# Reshaping a nanobody against an archaeal PUA domain

Our starting design was a nanobody that sat with all three CDR loops against the strands and loops of its target, the PUA domain of the probable tRNA pseudouridine synthase B from Korarchaeum cryptofilum. Every structure and binding effect here came from computation, not measurement.

Target sequence: LPKIYVKDSAVASLTHGASLKVKGICSLSRGIKKGSIVALMTLKGELIAIGRALMDFDEMLSADSGVAASIERVIM

Starting nanobody: EVQLVESGGGLVQPGRSLTLSCAASGFTISQYFMGWYRQAPGKQRELVAAILETIKNYADSVKGRFTISRDNAKNSIYLQMNSLRPEDTALYYCAAFDYRKLQDYWGQGTQVTVSS

In silico complex, binder last:
Amino acid sequence: LPKIYVKDSAVASLTHGASLKVKGICSLSRGIKKGSIVALMTLKGELIAIGRALMDFDEMLSADSGVAASIERVIM
Amino acid sequence: EVQLVESGGGLVQPGRSLTLSCAASGFTISQYFMGWYRQAPGKQRELVAAILETIKNYADSVKGRFTISRDNAKNSIYLQMNSLRPEDTALYYCAAFDYRKLQDYWGQGTQVTVSS
Repeated sequence: LPKIYVKDSAVASLTHGASLKVKGICSLSRGIKKGSIVALMTLKGELIAIGRALMDFDEMLSADSGVAASIERVIM
Repeated sequence: EVQLVESGGGLVQPGRSLTLSCAASGFTISQYFMGWYRQAPGKQRELVAAILETIKNYADSVKGRFTISRDNAKNSIYLQMNSLRPEDTALYYCAAFDYRKLQDYWGQGTQVTVSS
């Protein structure tokens, strides 16, 4: 399962079901495509949520703003 | 038909250990998010421990005391509960989430009571 590691500042909103903004990303797996199911992770390696990518890998790396993923299921 | 069957609950003294088991049928657990949840009287159900692939999550209140594990050959997950406290008293549920189909499955629960 592709993983997106998020900034500490993004964790609380994700646990409440808010979408992941691209500015909240710290690192991510290669090969993410739009529509991919992704694991949203804390920097400590804990699973926050299962999400769906709204951008592909290249968009997530290059975009200055926008929604990178929506939440399918909050885990934390 | 998907089924999750918990076992291993009981009455134990504080400081003792229990192991909960959850046997799954109708699906292969390695392809699912699997978790243990608990609900005490008058409280909301809360996640205790979860496993997805090699990732393990724990509620802060159980870190260092509880361990989730998976045995793919037996299609089962386990919760090792050490250093039990009265506040761990709850009905413990096994749950599965098929993140490809977005479908939840729940067991019936097994009671854990920690009391002198």

With each chain numbered sequentially, the binder's CDR1 touched target Leu47 and Ile75, while CDR2 reached from target Leu1 and Lys3 to Glu46 and Leu47. CDR3 covered target Leu1, Ile37, Ile50, Glu72 and Arg73. This design was our first lead.

## Leu52Phe

We began with Leu52Phe in CDR2, where the leucine rested on target Leu47. The mutant was predicted to bind less avidly than the current lead. The ring kept that contact and added target Leu1, so the contacts alone did not explain the setback.

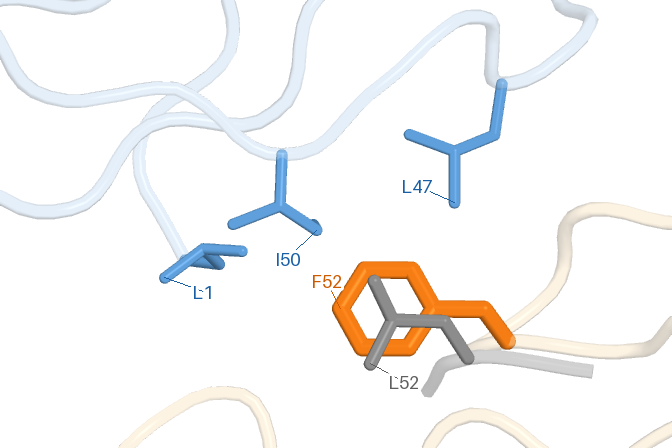
Leu52Phe, with the old side chain gray, the new one orange, and target Leu1, Leu47 and Ile50 blue. Only one of the repeated predictions is pictured each time, with dashes for its possible hydrogen bonds; the text follows the consensus of the predictions, so the two can differ.

## Leu52Val/Phe97Gln/Tyr99Lys/Asp104Glu

Here binder Leu52 changed along with three CDR3 residues: Phe97 lay on target Ile50 and Arg73, Tyr99 on Leu1 and Ile37, and Asp104 paired with Arg73. Engineered into the lead, these substitutions greatly loosened predicted binding. No reliable pose emerged. Putting polar groups on a hydrophobic patch may have hurt, but no single change could be blamed.

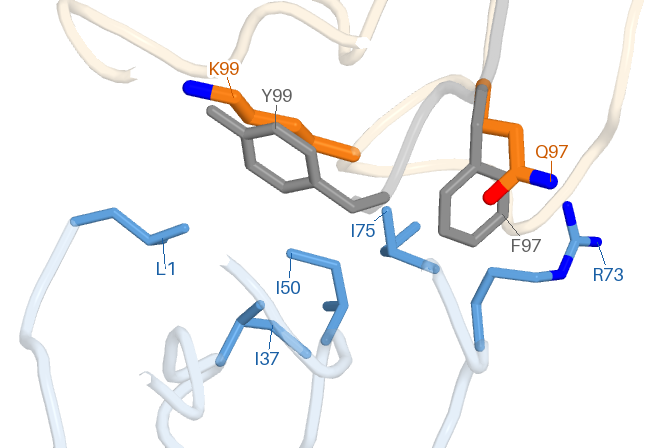
Tyr99Lys and Phe97Gln laid onto the earlier pose, beside target Leu1, Ile37, Ile50 and Arg73.

## Glu53Ala

Glu53Ala removed a CDR2 carboxylate that hydrogen-bonded to the backbone of target Leu1 and formed a salt bridge with Lys3. The modelled complex was far looser than the lead's and had no dependable geometry. Those polar links probably anchored the loop.

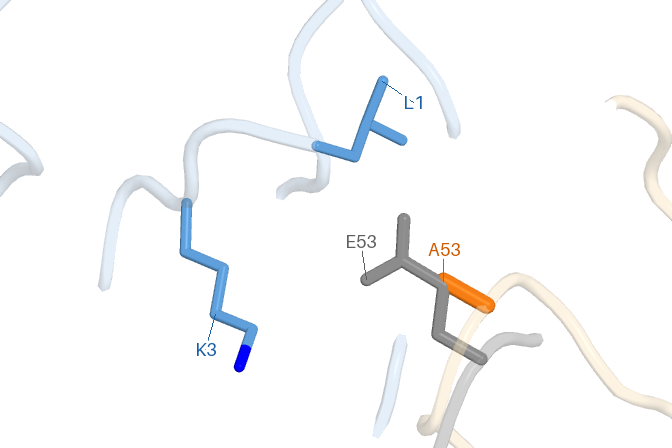
Glu53Ala beside target Leu1 and Lys3.

## Leu102Ala

Leu102Ala trimmed a CDR3 side chain that leaned on target Glu72. In prediction, this mutant looked like a much worse binder than the current lead. It could not be placed with confidence, suggesting that the leucine's bulk helped seat CDR3.

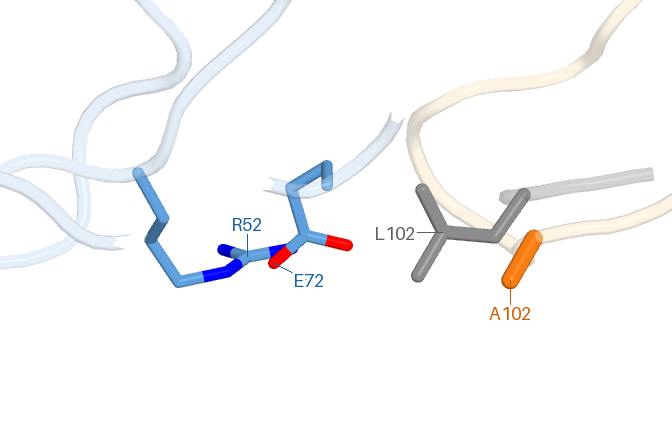
Leu102Ala beside target Arg52 and Glu72.

## Tyr99Val

Tyr99Val replaced the ring lying across target Leu1 and Ile37 with a short, branched hydrocarbon. The computed affinity was compromised, and we kept the starting design. The pose became uncertain; perhaps valine could not replace the ring's packing in these surroundings.

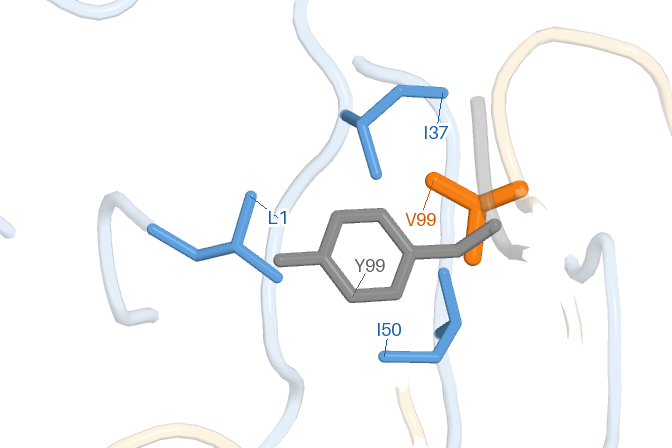
Tyr99Val near target Leu1, Ile37 and Ile50.

## Phe33Val/Tyr99Thr/Arg100Thr/Gln103Glu

This mutant shrank both binder Tyr99 and CDR1's Phe33, which touched target Leu47 and Ile75. It also replaced Arg100 and Gln103, neither in steady contact with the target. With these substitutions, predicted affinity climbed, and the mutant became the current lead.

Val33 met target Leu47, Ile50 and Ile75, and Thr99 met Leu1 and Ile50. Framework Tyr37 gained a hydrogen bond to the backbone of target Ile75. Binder Phe97 shifted from target Ile50 to Ile75, which the binder's own Leu47 released. Smaller side chains may have let the surfaces settle together, though the credit belonged to the whole set.

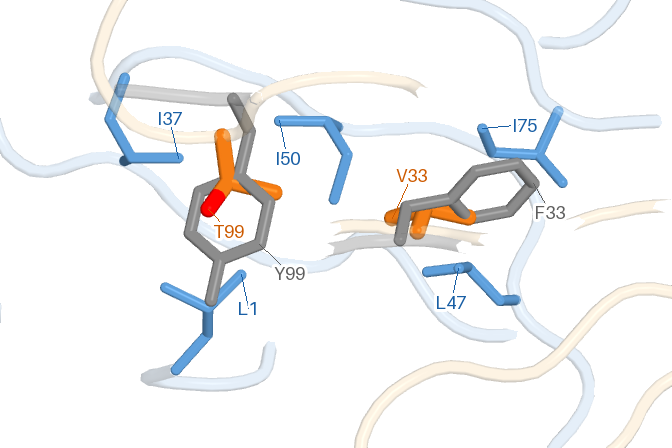
Phe33Val and Tyr99Thr against target Leu1, Ile37, Leu47, Ile50 and Ile75.

## Leu52Phe alongside Val33 and Thr99

Leu52Phe now came up in the new lead, where the leucine still touched target Leu47. The mutant was expected to bind more avidly, and it was carried forward. The ring reached target Leu1 and Leu47, just as it had when it lost. Possibly the smaller residues at binder positions 33 and 99 now left it room: the same substitution had opposite effects in two backgrounds.

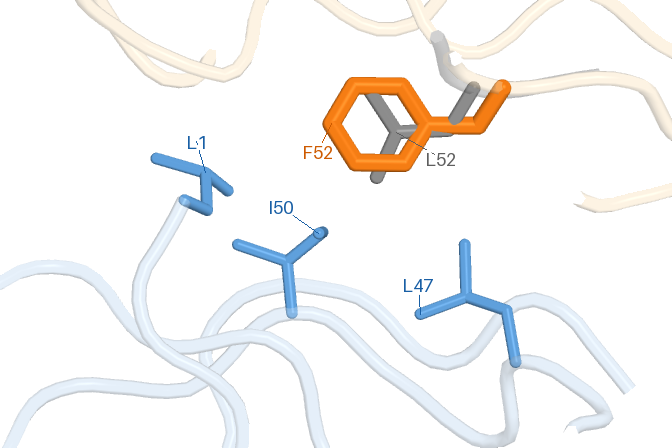
Leu52Phe among target Leu1, Leu47 and Ile50.

## Val33Trp/Phe52Met/Glu53Asp/Ile55Gln

These substitutions altered binder Val33 and Phe52, both on target Leu47, along with Glu53, linked to Leu1 and Lys3, and Ile55, on Met41. Together they sharply loosened computed binding relative to the lead. No clear pose remained. Tryptophan may have crowded the interface, or aspartate fallen short of its partners.

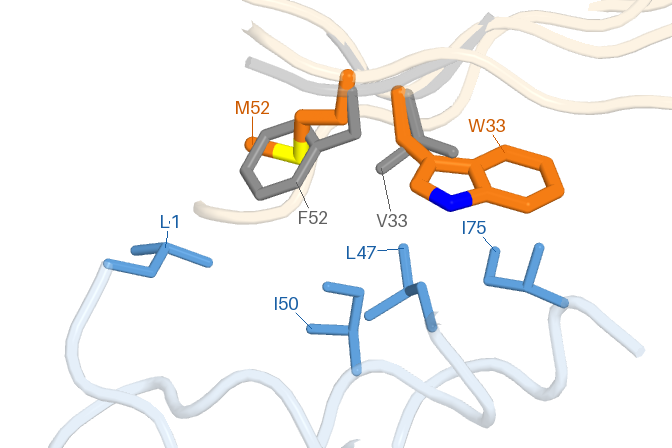
Val33Trp and Phe52Met laid onto the earlier pose, with target Leu1, Leu47, Ile50 and Ile75.

## Val33Leu/Glu53Asp/Asn57Lys/Thr99Asp

Binder Val33 and Glu53 changed again, now with Thr99, on target Leu1 and Ile50, and Asn57, which touched target Glu46 and hydrogen-bonded to the Leu47 backbone. The predicted complex was much looser than the lead's, with no settled arrangement. Losing that hydrogen bond and placing a charge against hydrophobic residues were both plausible causes.

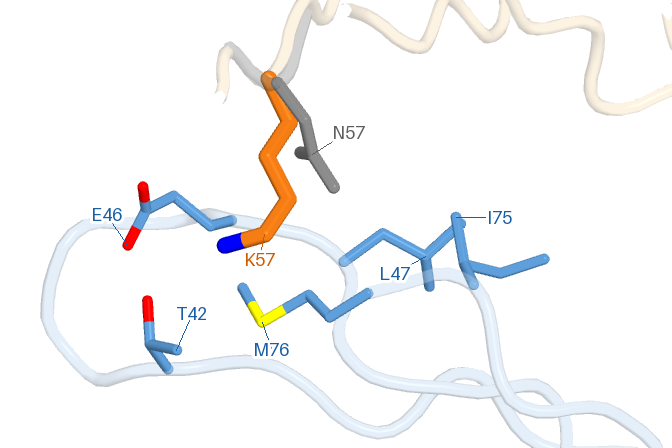
Asn57Lys laid onto the earlier pose, near target Glu46 and Leu47.

## Lys101Arg

Lys101Arg exchanged one positive residue for another at a CDR3 position with no lasting target contact. The modelled mutant looked like neither a better nor a worse binder, so the lead kept its lysine. Arginine found no steady partner either, which probably explained the indifference.

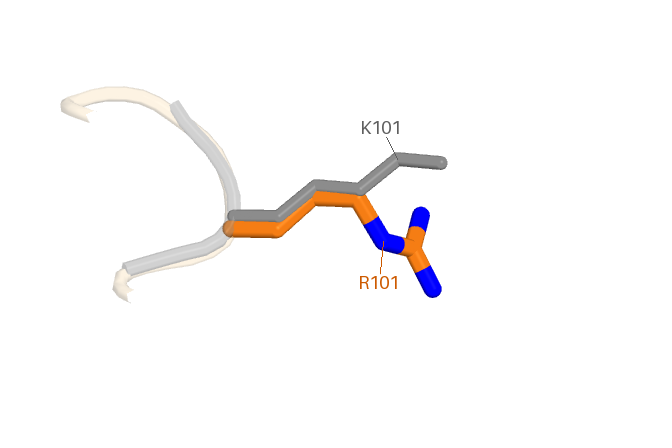
Lys101Arg, with no target residue close enough to draw.

## Asp104Arg

Asp104Arg reversed the charge of the residue salt-bridged to target Arg73. Introduced into the lead, it compromised the expected affinity. The new arginine still touched Arg73, putting two positive charges together. Binder Tyr37 and Phe97 lost target Ile75, and Thr99 lost Leu1, as though repulsion had nudged the whole interface.

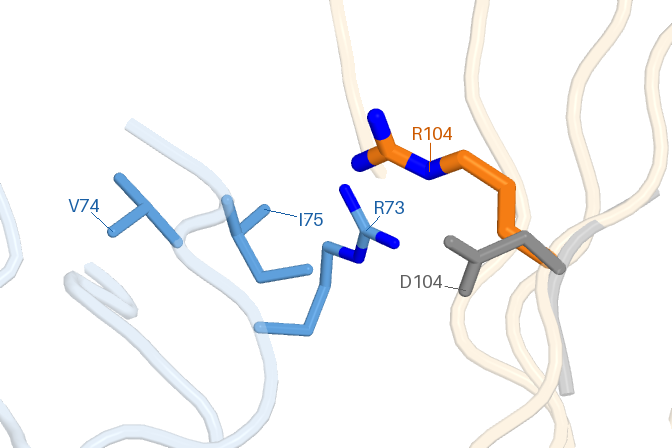
Asp104Arg beside target Arg73, Val74 and Ile75.

## Asn57Trp/Tyr58Asn/Phe97Leu/Leu102Ile

Before these substitutions, binder Asn57 held the backbone of target Leu47, Tyr58 grazed Glu46, Phe97 lay on Arg73 and Ile75, and Leu102 met Ile37 and Glu72. With all four made, predicted affinity fell steeply below the lead's. The binder's placement was unresolved. Tryptophan in a small hydrogen-bonding site was one suspect, but it was never tested alone.

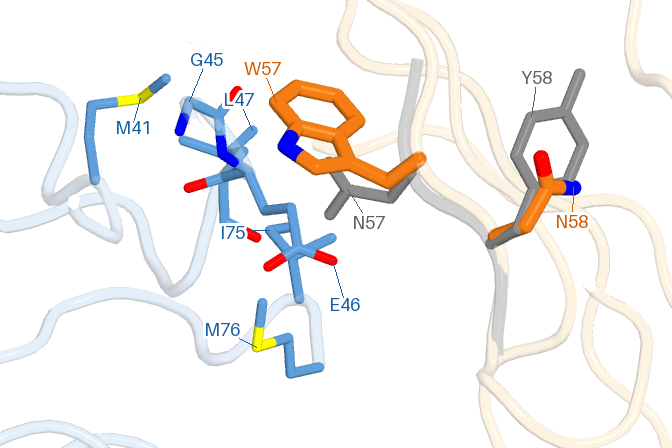
Asn57Trp and Tyr58Asn laid onto the earlier pose, near target Met41, Glu46 and Leu47.

## Val33Thr

Val33Thr swapped a methyl for a hydroxyl amid target Leu47, Ile50 and Ile75. The mutant was predicted to bind far less avidly than the current lead, and no trustworthy pose appeared. Since the two residues are almost the same shape, the likely cost was burying a polar group among hydrocarbons.

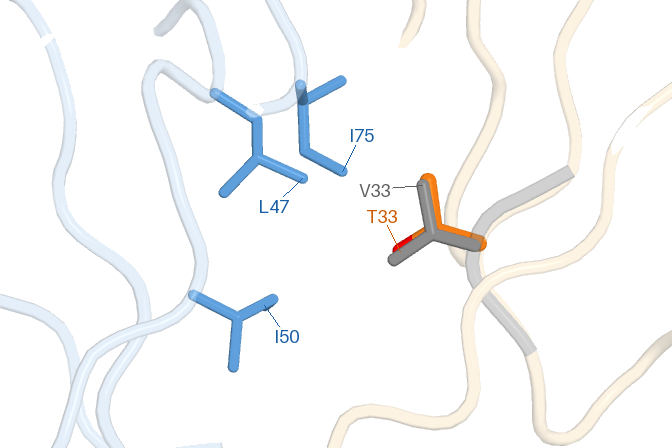
Val33Thr laid onto the earlier pose, facing target Leu47, Ile50 and Ile75.

## Val33Phe/Ile55Pro/Thr99Phe/Thr100Arg

Rings replaced binder Val33 and Thr99, which shared target Ile50. Proline replaced Ile55, on target Met41, and arginine returned at position 100, which had no steady partner. These changes greatly loosened modelled binding and left the pose in doubt. The rings may have crowded binder Phe52, or proline may have distorted CDR2.

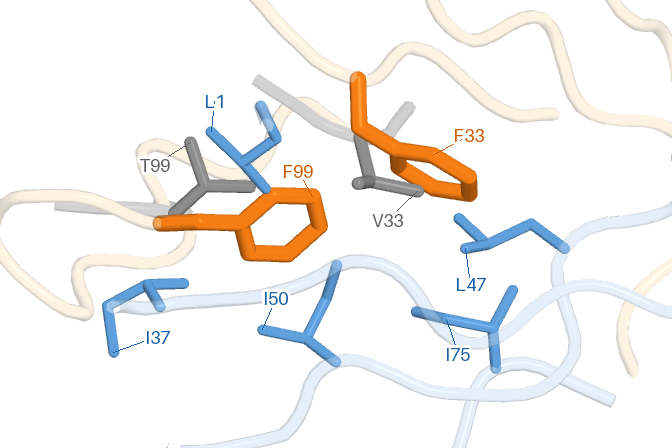
Thr99Phe and Val33Phe with target Leu1, Ile37, Leu47, Ile50 and Ile75.

## Gln31Asn/Val33Phe/Ile55Ala/Thr100Arg

This mutant enlarged Val33 on the target's hydrophobic patch, shortened Ile55 on target Met41, and changed binder Gln31 and Thr100, both without stable contacts. The computed complex was far looser than the lead's and lacked a convincing pose. Sharing Val33Phe, Thr100Arg and the loss of Ile55 with the previous mutant, it could not tell us which mattered.

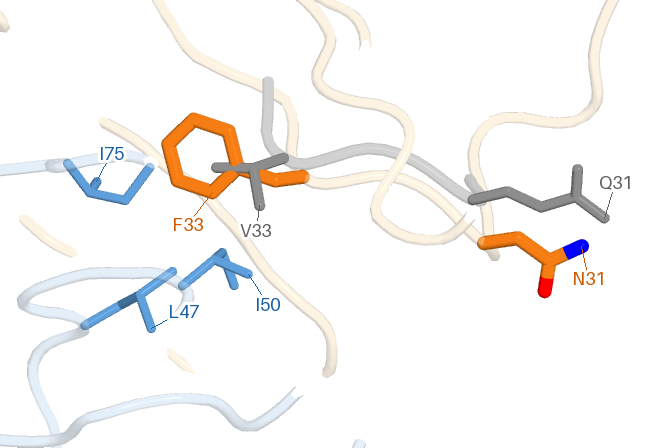
Val33Phe and Gln31Asn, with target Leu47, Ile50 and Ile75.

## Phe97Trp

Phe97Trp enlarged the CDR3 ring resting on target Arg73 and Ile75. By prediction, it looked like a much worse binder than the current lead. Tryptophan kept target Arg73, left Ile75, and reached Ile50 and Glu72. Those contacts hardly explained so large a drop, though the bigger ring may have fitted poorly.

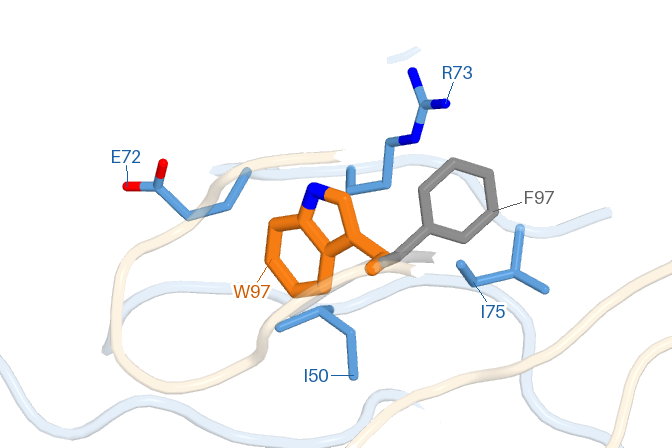
Phe97Trp among target Ile50, Glu72, Arg73 and Ile75.

## Tyr32Phe

Tyr32Phe removed a hydroxyl from a CDR1 residue that made no steady contact with the target. Introduced into the lead, it improved predicted affinity and was kept. Phe32 made no steady contact either, but binder Phe97 moved from target Ile75 back to Ile50. The effect was presumably indirect, perhaps through loop packing.

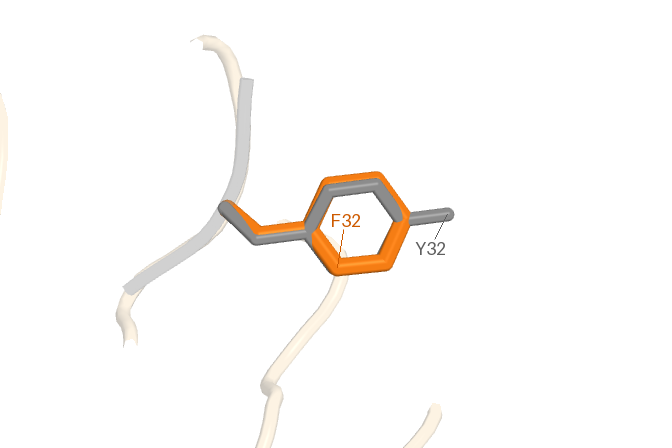
Tyr32Phe, with no target residue near enough to show.

## Tyr32Phe/Phe33Val/Leu52Phe/Tyr99Thr/Arg100Thr/Gln103Glu

The best design carried these six substitutions. It was predicted to bind far better than the start, with a confidently modelled interface.

Final nanobody: EVQLVESGGGLVQPGRSLTLSCAASGFTISQFVMGWYRQAPGKQRELVAAIFETIKNYADSVKGRFTISRDNAKNSIYLQMNSLRPEDTALYYCAAFDTTKLEDYWGQGTQVTVSS

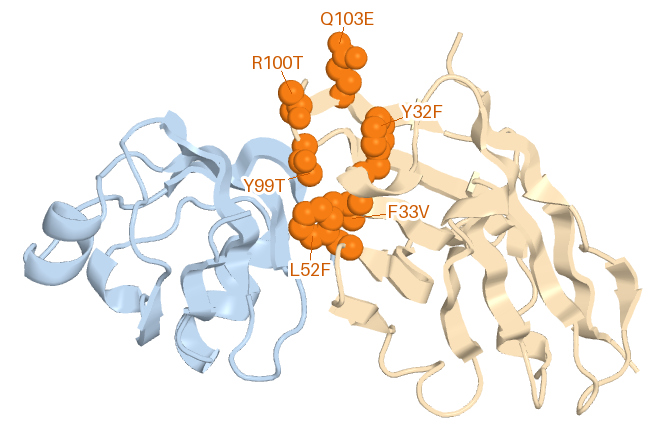
The final complex, with the target pale blue, the binder pale orange, and the substituted side chains as orange spheres.

So what did this target want? On its hydrophobic surface of Leu1, Leu47, Ile50 and Ile75, the predictions favored a small, nonpolar valine at binder position 33 together with threonine at 99 and, in that background, phenylalanine at 52. They also favored Phe32 just outside the interface, Phe97 against target Arg73, and Leu102 against target Ile37 and Glu72.

Around that core, the favored designs met the target's positive charges with acids, Glu53 for Lys3 and Asp104 for Arg73. They also kept Ile55 on target Met41 and hydrogen bonds from Tyr37 and Asn57 to the target backbone, although none of these three was tested alone. The predictions argued against a hydroxyl at binder position 33, tryptophan at 97, alanine at 53 or 102, and a positive charge facing target Arg73.